The site on this target, an Ecp2 effector domain-containing protein from Pyronema omphalodes, poses an awkward chemical problem. Its strands and loops display tryptophans and histidines interspersed with charged side chains, so a binder has to cover broad rings without stranding the polar groups between them.

The target sequence is: MQFTTLLSVLAMTAMAAASPVSPVPISDHPLLEKRASIGCSMKDLWAAPSGSMDGVIKNLINNNPNGQICTWNINARRDNTHGWVTAECDVNDGQHPAVWYHTWGTAHVCRSRKEIGEMARQIYNSCKQGDIVQGWIQDESRGETWVEIGRTPNGCKASS

The starting binder, a nanobody, is: QVQLVETGGGLVQPGGSLKLSCAASGSTISDYNTGWYRQAPGKQRELVATMYSPGFTYSEDSVKGRFTISRDNAKNTVYLQMNSLKPEDTAVYYCNAGRYHVPELNYWGQGTQVTVSS

Folding the sequences together gives this model.
Amino acid sequence: MQFTTLLSVLAMTAMAAASPVSPVPISDHPLLEKRASIGCSMKDLWAAPSGSMDGVIKNLINNNPNGQICTWNINARRDNTHGWVTAECDVNDGQHPAVWYHTWGTAHVCRSRKEIGEMARQIYNSCKQGDIVQGWIQDESRGETWVEIGRTPNGCKASS
Amino acid sequence: QVQLVETGGGLVQPGGSLKLSCAASGSTISDYNTGWYRQAPGKQRELVATMYSPGFTYSEDSVKGRFTISRDNAKNTVYLQMNSLKPEDTAVYYCNAGRYHVPELNYWGQGTQVTVSS
């Protein structure tokens, strides 16, 4: 066979010893462009149980995936103000894990349930800390819009 | 429980600048949406600028480009940088903190007077 069996293994091990600097899982990033901004909350006041949130997100992605989630500034009288709509909220969970779609201004802005769910999944993957998760992702392709995940302890609400 | 204290108001000439501060206590301000509102004599209170809980900011058209909202989490403080001030900016400025999907959680400061003298 040869003297080099151990040396060959060492060379291959040396290649493997250059452990890749694995990026954060970015499988969800292609849906939101490479420049999307994600922020995580480090406080648990509005943080959802991560197990319940996973279920909410899966439901957005898999159930009626082409259904439209639209938000606009429904509280504005005549000035630019913030608006939001609940994309999904688990009314049967006492923590009410939820996903919201936000916009600023008067624009009528829509995304599919699947698109919102995939943005929420990116937040989840980046911001999960053990049993809780909360955060947001900016939807830069749609002006000043963003997706938020967390909980709403006083119950689910349809919109702002 | 959450208390907000505005400082930094005063008298300034047109074209001048002021920086307002809203110091929060009793909670972590970054968990809240914050906004600056103003009320001129005889008028309704109006939104000036908002910083959303995730860190996004927005300013009304009448102040966009002149006013900038910012946040310093280490100091638990939200700011309003006001440049190119005009007489029509004269008002009492109020800090607000709340959660937009929990509307009953809504706190106001006592306000700080800004006067832009012609």

Residues are numbered sequentially along each chain, not by an antibody scheme. Every structure and outcome here is a computed prediction, not an experimental measurement.

At the start, the binder's CDR2 lies across the target's W104, W136 and W146, while CDR3 meets its W46, W84, W100 and E148. That sequence is the first working design.

## Design 1: position 33

Replacing N with D at position 33, in CDR1, makes the design rank higher. Neither side chain holds a steady target contact, so the effect is presumably indirect. The binder shifts: its Y52 gains a hydrogen bond to target H82 and its D31 reaches target L45, while its H101 leaves target W84. D33 is carried forward.

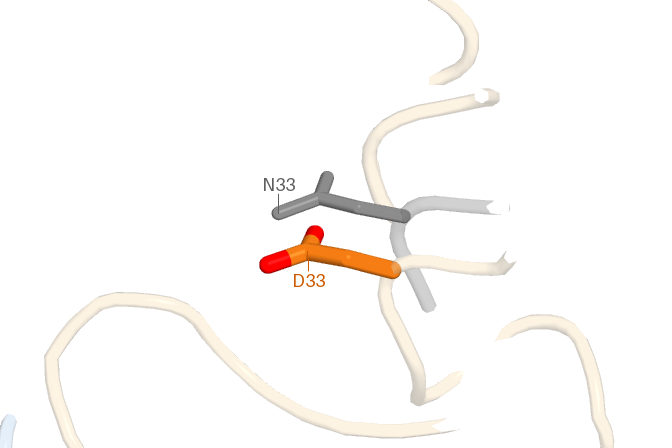
N to D at position 33, with the old side chain gray, the new one orange and no target residue (blue in other close-ups) near enough to draw. Only one of the repeated predictions is pictured each time, with dashes for its possible hydrogen bonds; the text counts only contacts that most of the models share.

## Design 2: positions 52 and 100

Y to F at position 52 in CDR2, together with Y to F at position 100 in CDR3, is favored by the calculation. Losing the hydroxyls removes hydrogen bonds to target H82 from the first and to H102 and E148 from the second. F52 stays against target H82 and W146, and F100 adds H82 to its neighbors W84, W100, H102 and E148. Binder L47 and T50 move onto target W104. Ring packing seems to matter more than those hydrogen bonds, though neither replacement can be credited alone. Both join the working design.

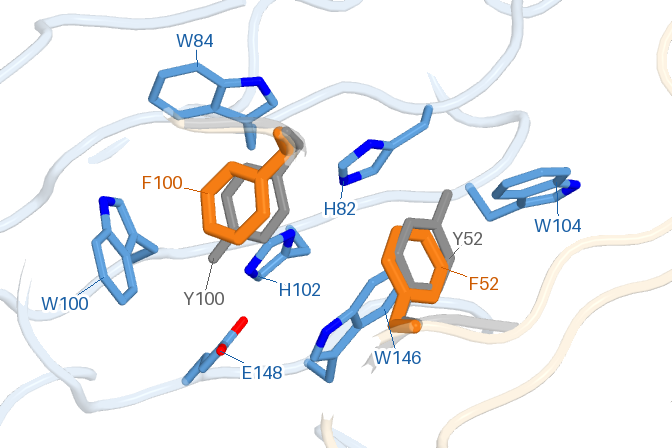
Y to F at positions 52 and 100, with target H82, W84, W100, H102, W104, W146 and E148.

## Design 3: position 101

With H to Y at position 101, the design ranks far lower. The histidine sits against target W46, W100 and T152, hydrogen bonding to the last. Tyrosine reaches additional residues, W84 and P153, but trades that bond for one to the R151 backbone as the binder moves. The larger ring may simply fit less well.

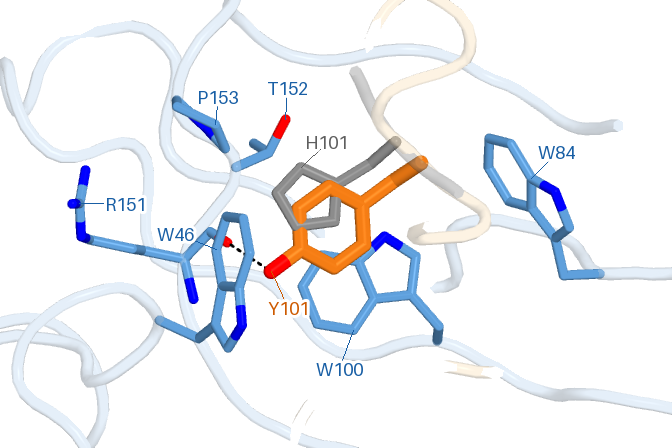
H to Y at position 101, with target W46, W84, W100, R151, T152 and P153.

## Design 4: positions 53 and 58

S to T at position 53 and Y to S at position 58, both in CDR2, leave the ranking essentially unchanged. Position 53 only grazes the target either way. Serine gives up the tyrosine's packing against target W104 and E144, which suggests that this ring is dispensable. Neither replacement is kept.

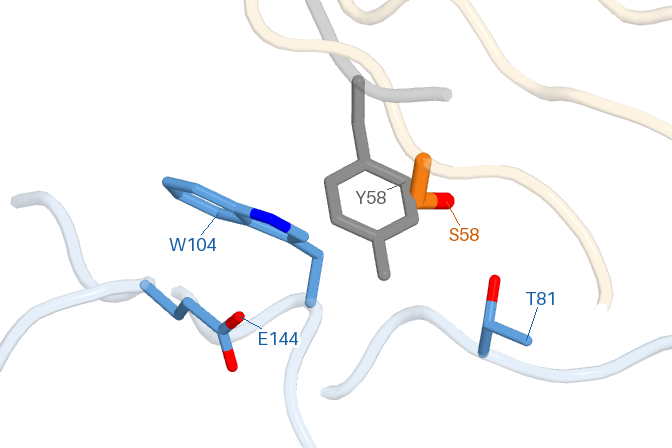
Y to S at position 58, with target T81, W104 and E144.

## Design 5: position 99

The modelled interaction gets weaker with R to K at position 99 in CDR3. Lysine keeps both the contact with target W46 and the salt bridge to E148, but the binder shifts and its D31 loses a backbone hydrogen bond to W46. Charge alone seems insufficient; arginine's flat guanidinium may sit better beside the indole.

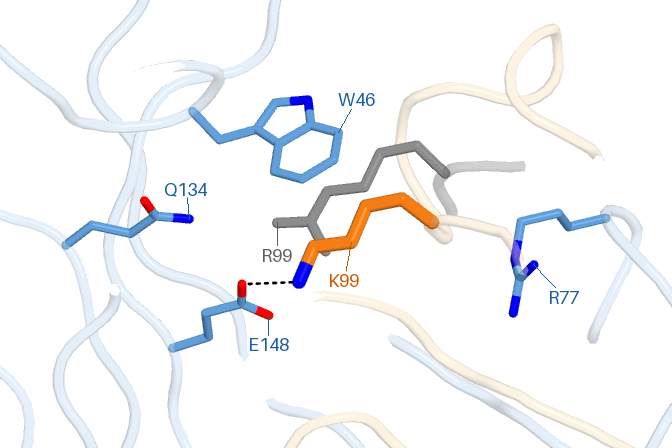
R to K at position 99, with target W46, R77, Q134 and E148.

## Design 6: position 100

F to H at position 100 is disfavored by the calculation. Histidine stays against target W84, W100 and H102 but loses H82 and E148, and binder L47 and T50 slip off target W104. A smaller, more polar ring probably fills this pocket less well.

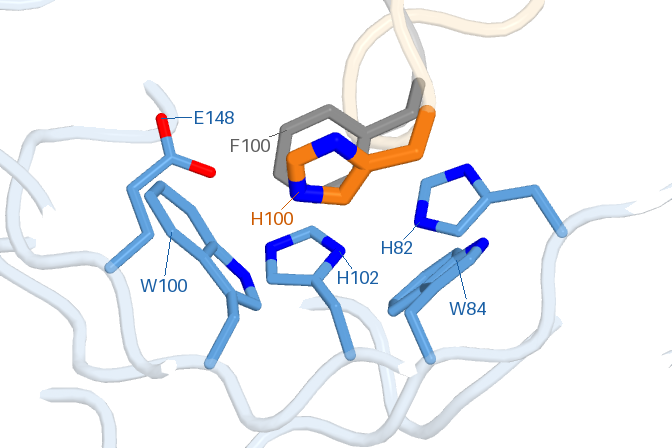
F to H at position 100, with target H82, W84, W100, H102 and E148.

## Design 7: positions 99 and 102

Combining R to Y at position 99 with V to F at position 102 ranks much lower. Tyrosine still meets target W46 but offers E148 a neutral hydrogen bond in place of a salt bridge. F102 lies against target N154, abandoning valine's contact with W46. Either loss could be responsible.

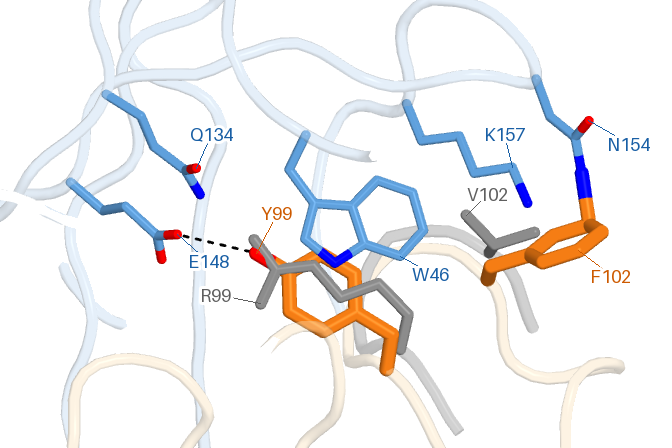
R to Y at position 99 and V to F at position 102, with target W46, E148 and N154.

## Design 8: positions 99 and 104

When R to T at position 99 accompanies E to T at position 104, the modelled interaction gets much weaker. T99 loses the salt bridge to target E148 and only brushes W46. Binder E104 had just a marginal contact with target N154, so the arginine is the likelier loss, although the pair cannot be separated.

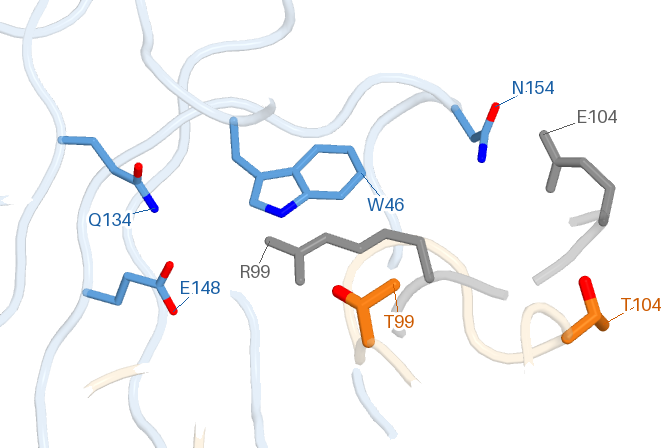
R to T at position 99 and E to T at position 104, with target W46, E148 and N154.

## Design 9: position 54

The calculation strongly disfavors P to K at position 54 in CDR2. Proline rests against target W136; lysine keeps that contact and adds salt bridges to D44 and E148. The contacts do not explain the drop. Perhaps the loop needs proline's rigidity, or partly burying a charge costs more than the bridges repay.

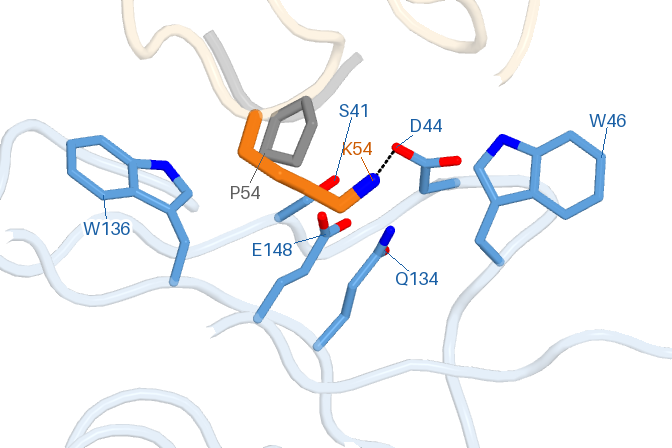
P to K at position 54, with target D44, W46, Q134, W136 and E148.

## Design 10: position 58

With Y to V at position 58, the modelled interaction gets stronger. Tyrosine spans target W104 and E144, whereas valine touches W104 and W146, although binder T50 loses W104. A compact, branched hydrocarbon plausibly suits these indoles, supplying packing that serine could not. V58 enters the working design.

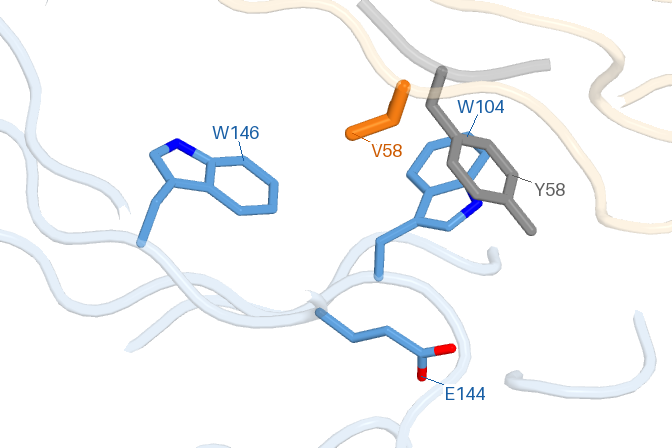
Y to V at position 58, with target W104, E144 and W146.

## Design 11: position 55

G to Y at position 55 in CDR2 ranks lower. Glycine scarcely meets target W136; tyrosine reaches I38 and G39, but the binder moves and its V58 leaves target W146. The added bulk appears to cost existing packing.

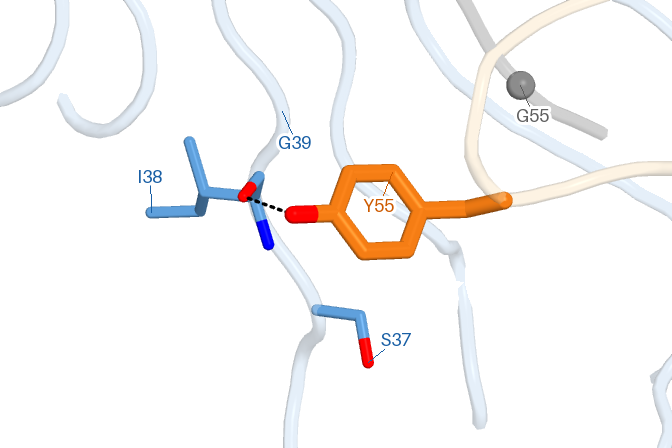
G to Y at position 55, with the old binder laid onto the new pose beside target S37, I38 and G39.

## Design 12: positions 101 and 102

The pairing of H to Q at position 101 and V to E at position 102 is disfavored by the calculation. Glutamine loses target W46, W100 and the hydrogen bond to T152, while picking up W84. Glutamate adds a hydrogen bond to target N154 and a salt bridge to K157. Those polar gains may not cover the loss of histidine, but the two effects are entangled.

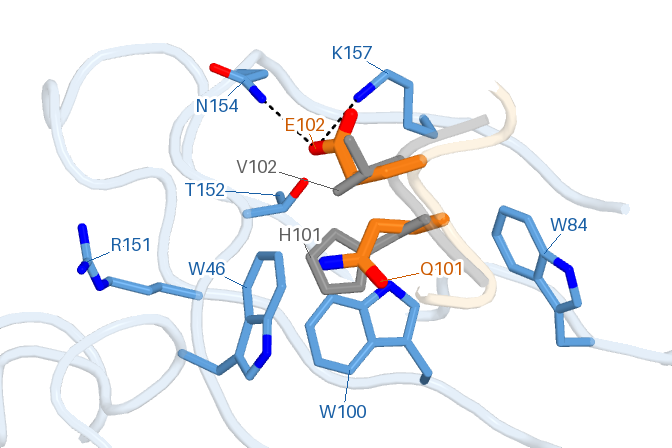
H to Q at position 101 and V to E at position 102, with target W46, W100, T152, N154 and K157.

## Design 13: position 30

S to E at position 30 in CDR1 ranks about the same. Serine lies against target K43; glutamate only skims S41, K43 and D44, forming no salt bridge. Binder D31 and S53 gain hydrogen bonds, perhaps offset by D31 approaching the like-charged target D44. S30 stays.

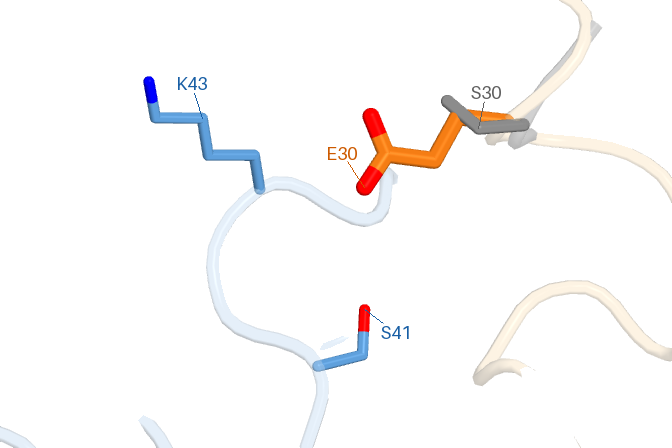
S to E at position 30, with target S41 and K43.

## Design 14: position 55

The design ranks lower with G to A at position 55. Both residues make only glancing contact with target W136, yet the binder shifts and its S30 leaves target K43. Since a methyl and a tyrosine ring are both disfavored, the loop may need a backbone geometry that comes easily only to glycine.

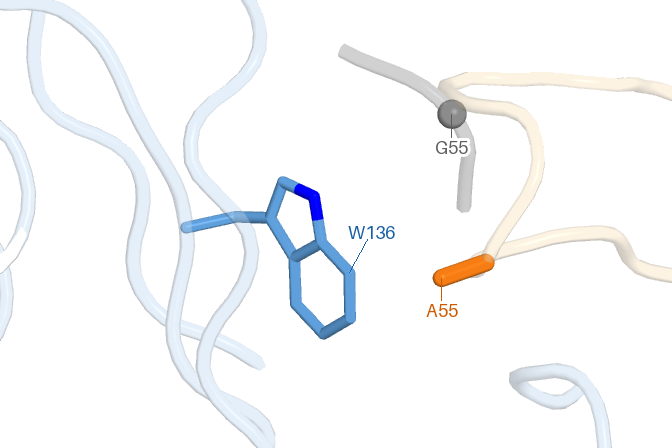
G to A at position 55, with the old binder laid onto the new pose beside target W136.

## Design 15: position 56

F to L at position 56 in CDR2 leaves the modelled interaction much as it was. Leucine covers the same target residues, W136, Q138 and W146, so hydrophobic bulk seems to be enough here. The working design retains F56.

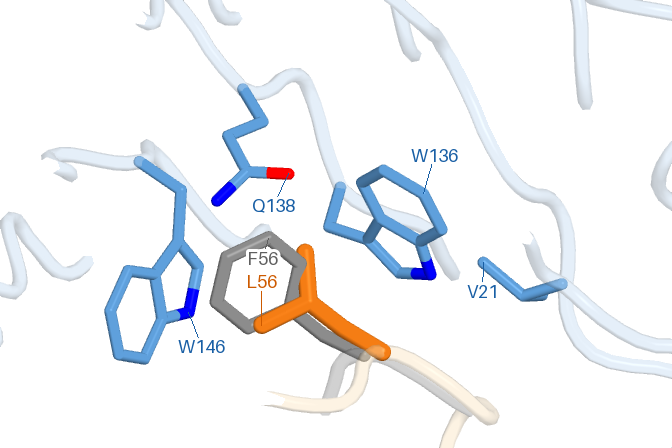
F to L at position 56, with target W136, Q138 and W146.

## Design 16: positions 29 and 58

I to V at position 29 in CDR1, with V to Y at position 58, ranks lower. Position 29 has no lasting target contact in either form. Tyrosine touches target W104, E144 and W146, but binder S59 loses its backbone hydrogen bond to W104. This agrees with the earlier preference for valine, though position 29 may contribute.

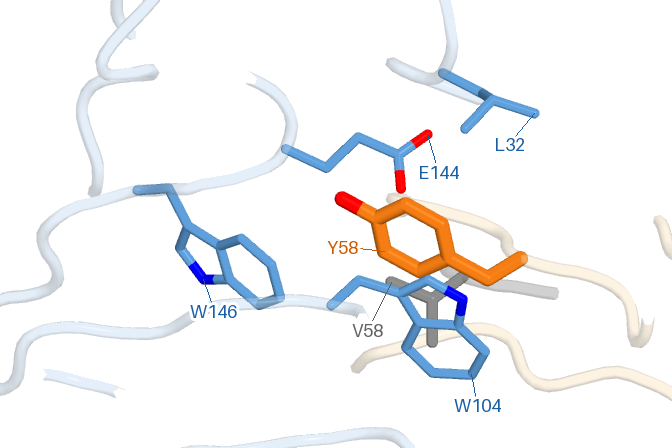
V to Y at position 58, with target W104, E144 and W146.

## Design 17: positions 31 and 100

D to T at position 31 and F to I at position 100 make the modelled interaction far weaker. T31 preserves the contact with target L45 and the backbone hydrogen bond to W46. Isoleucine keeps target H82 and W84, gaining a backbone hydrogen bond to the latter, but loses W100, H102 and E148. The missing ring is the more plausible cause, though it is not isolated.

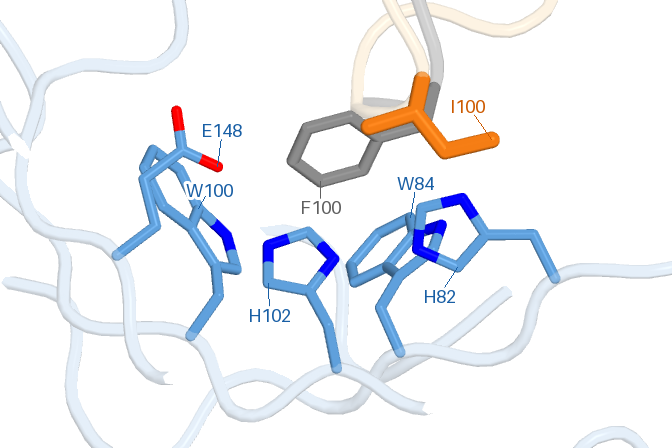
F to I at position 100, with target H82, W84, W100, H102 and E148.

## What this target wants

The best overall is design 10, which carries D33, F52, V58 and F100. It ranks far higher than the start, and its interface is predicted with confidence.

Its sequence is: QVQLVETGGGLVQPGGSLKLSCAASGSTISDYDTGWYRQAPGKQRELVATMFSPGFTVSEDSVKGRFTISRDNAKNTVYLQMNSLKPEDTAVYYCNAGRFHVPELNYWGQGTQVTVSS

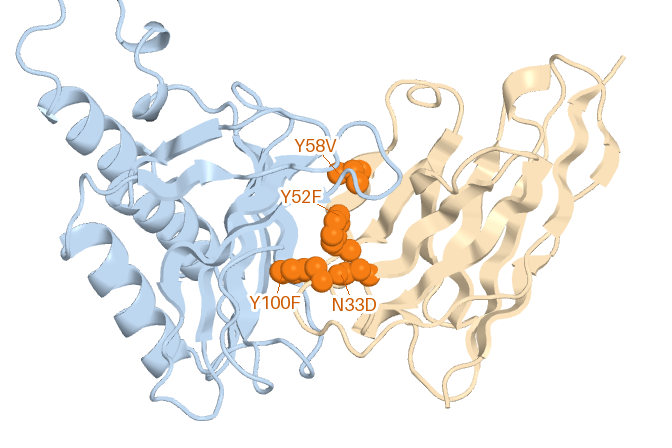
The final complex, with the target pale blue, the binder pale orange and side chains that differ from the start as orange spheres.

In CDR3, the predictions favor arginine at 99, against target W46 and paired with E148; phenylalanine at 100, among target H82, W84, W100 and H102; and histidine at 101, hydrogen bonded to target T152. In CDR2 they favor a hydrophobic face toward target W104, W136 and W146, made of F52, P54, phenylalanine or leucine at 56, and a compact valine at 58, with glycine kept at 55. In CDR1, D31 supplies a backbone hydrogen bond to target W46, and D33 appears to help indirectly.

The predictions argue against giving up arginine at 99, shrinking the ring at 100, enlarging the one at 101, or placing lysine at 54 or a side chain at 55. Extra salt bridges are no guarantee of a stronger modelled interaction; a close fit to the target's rings seems to count for more.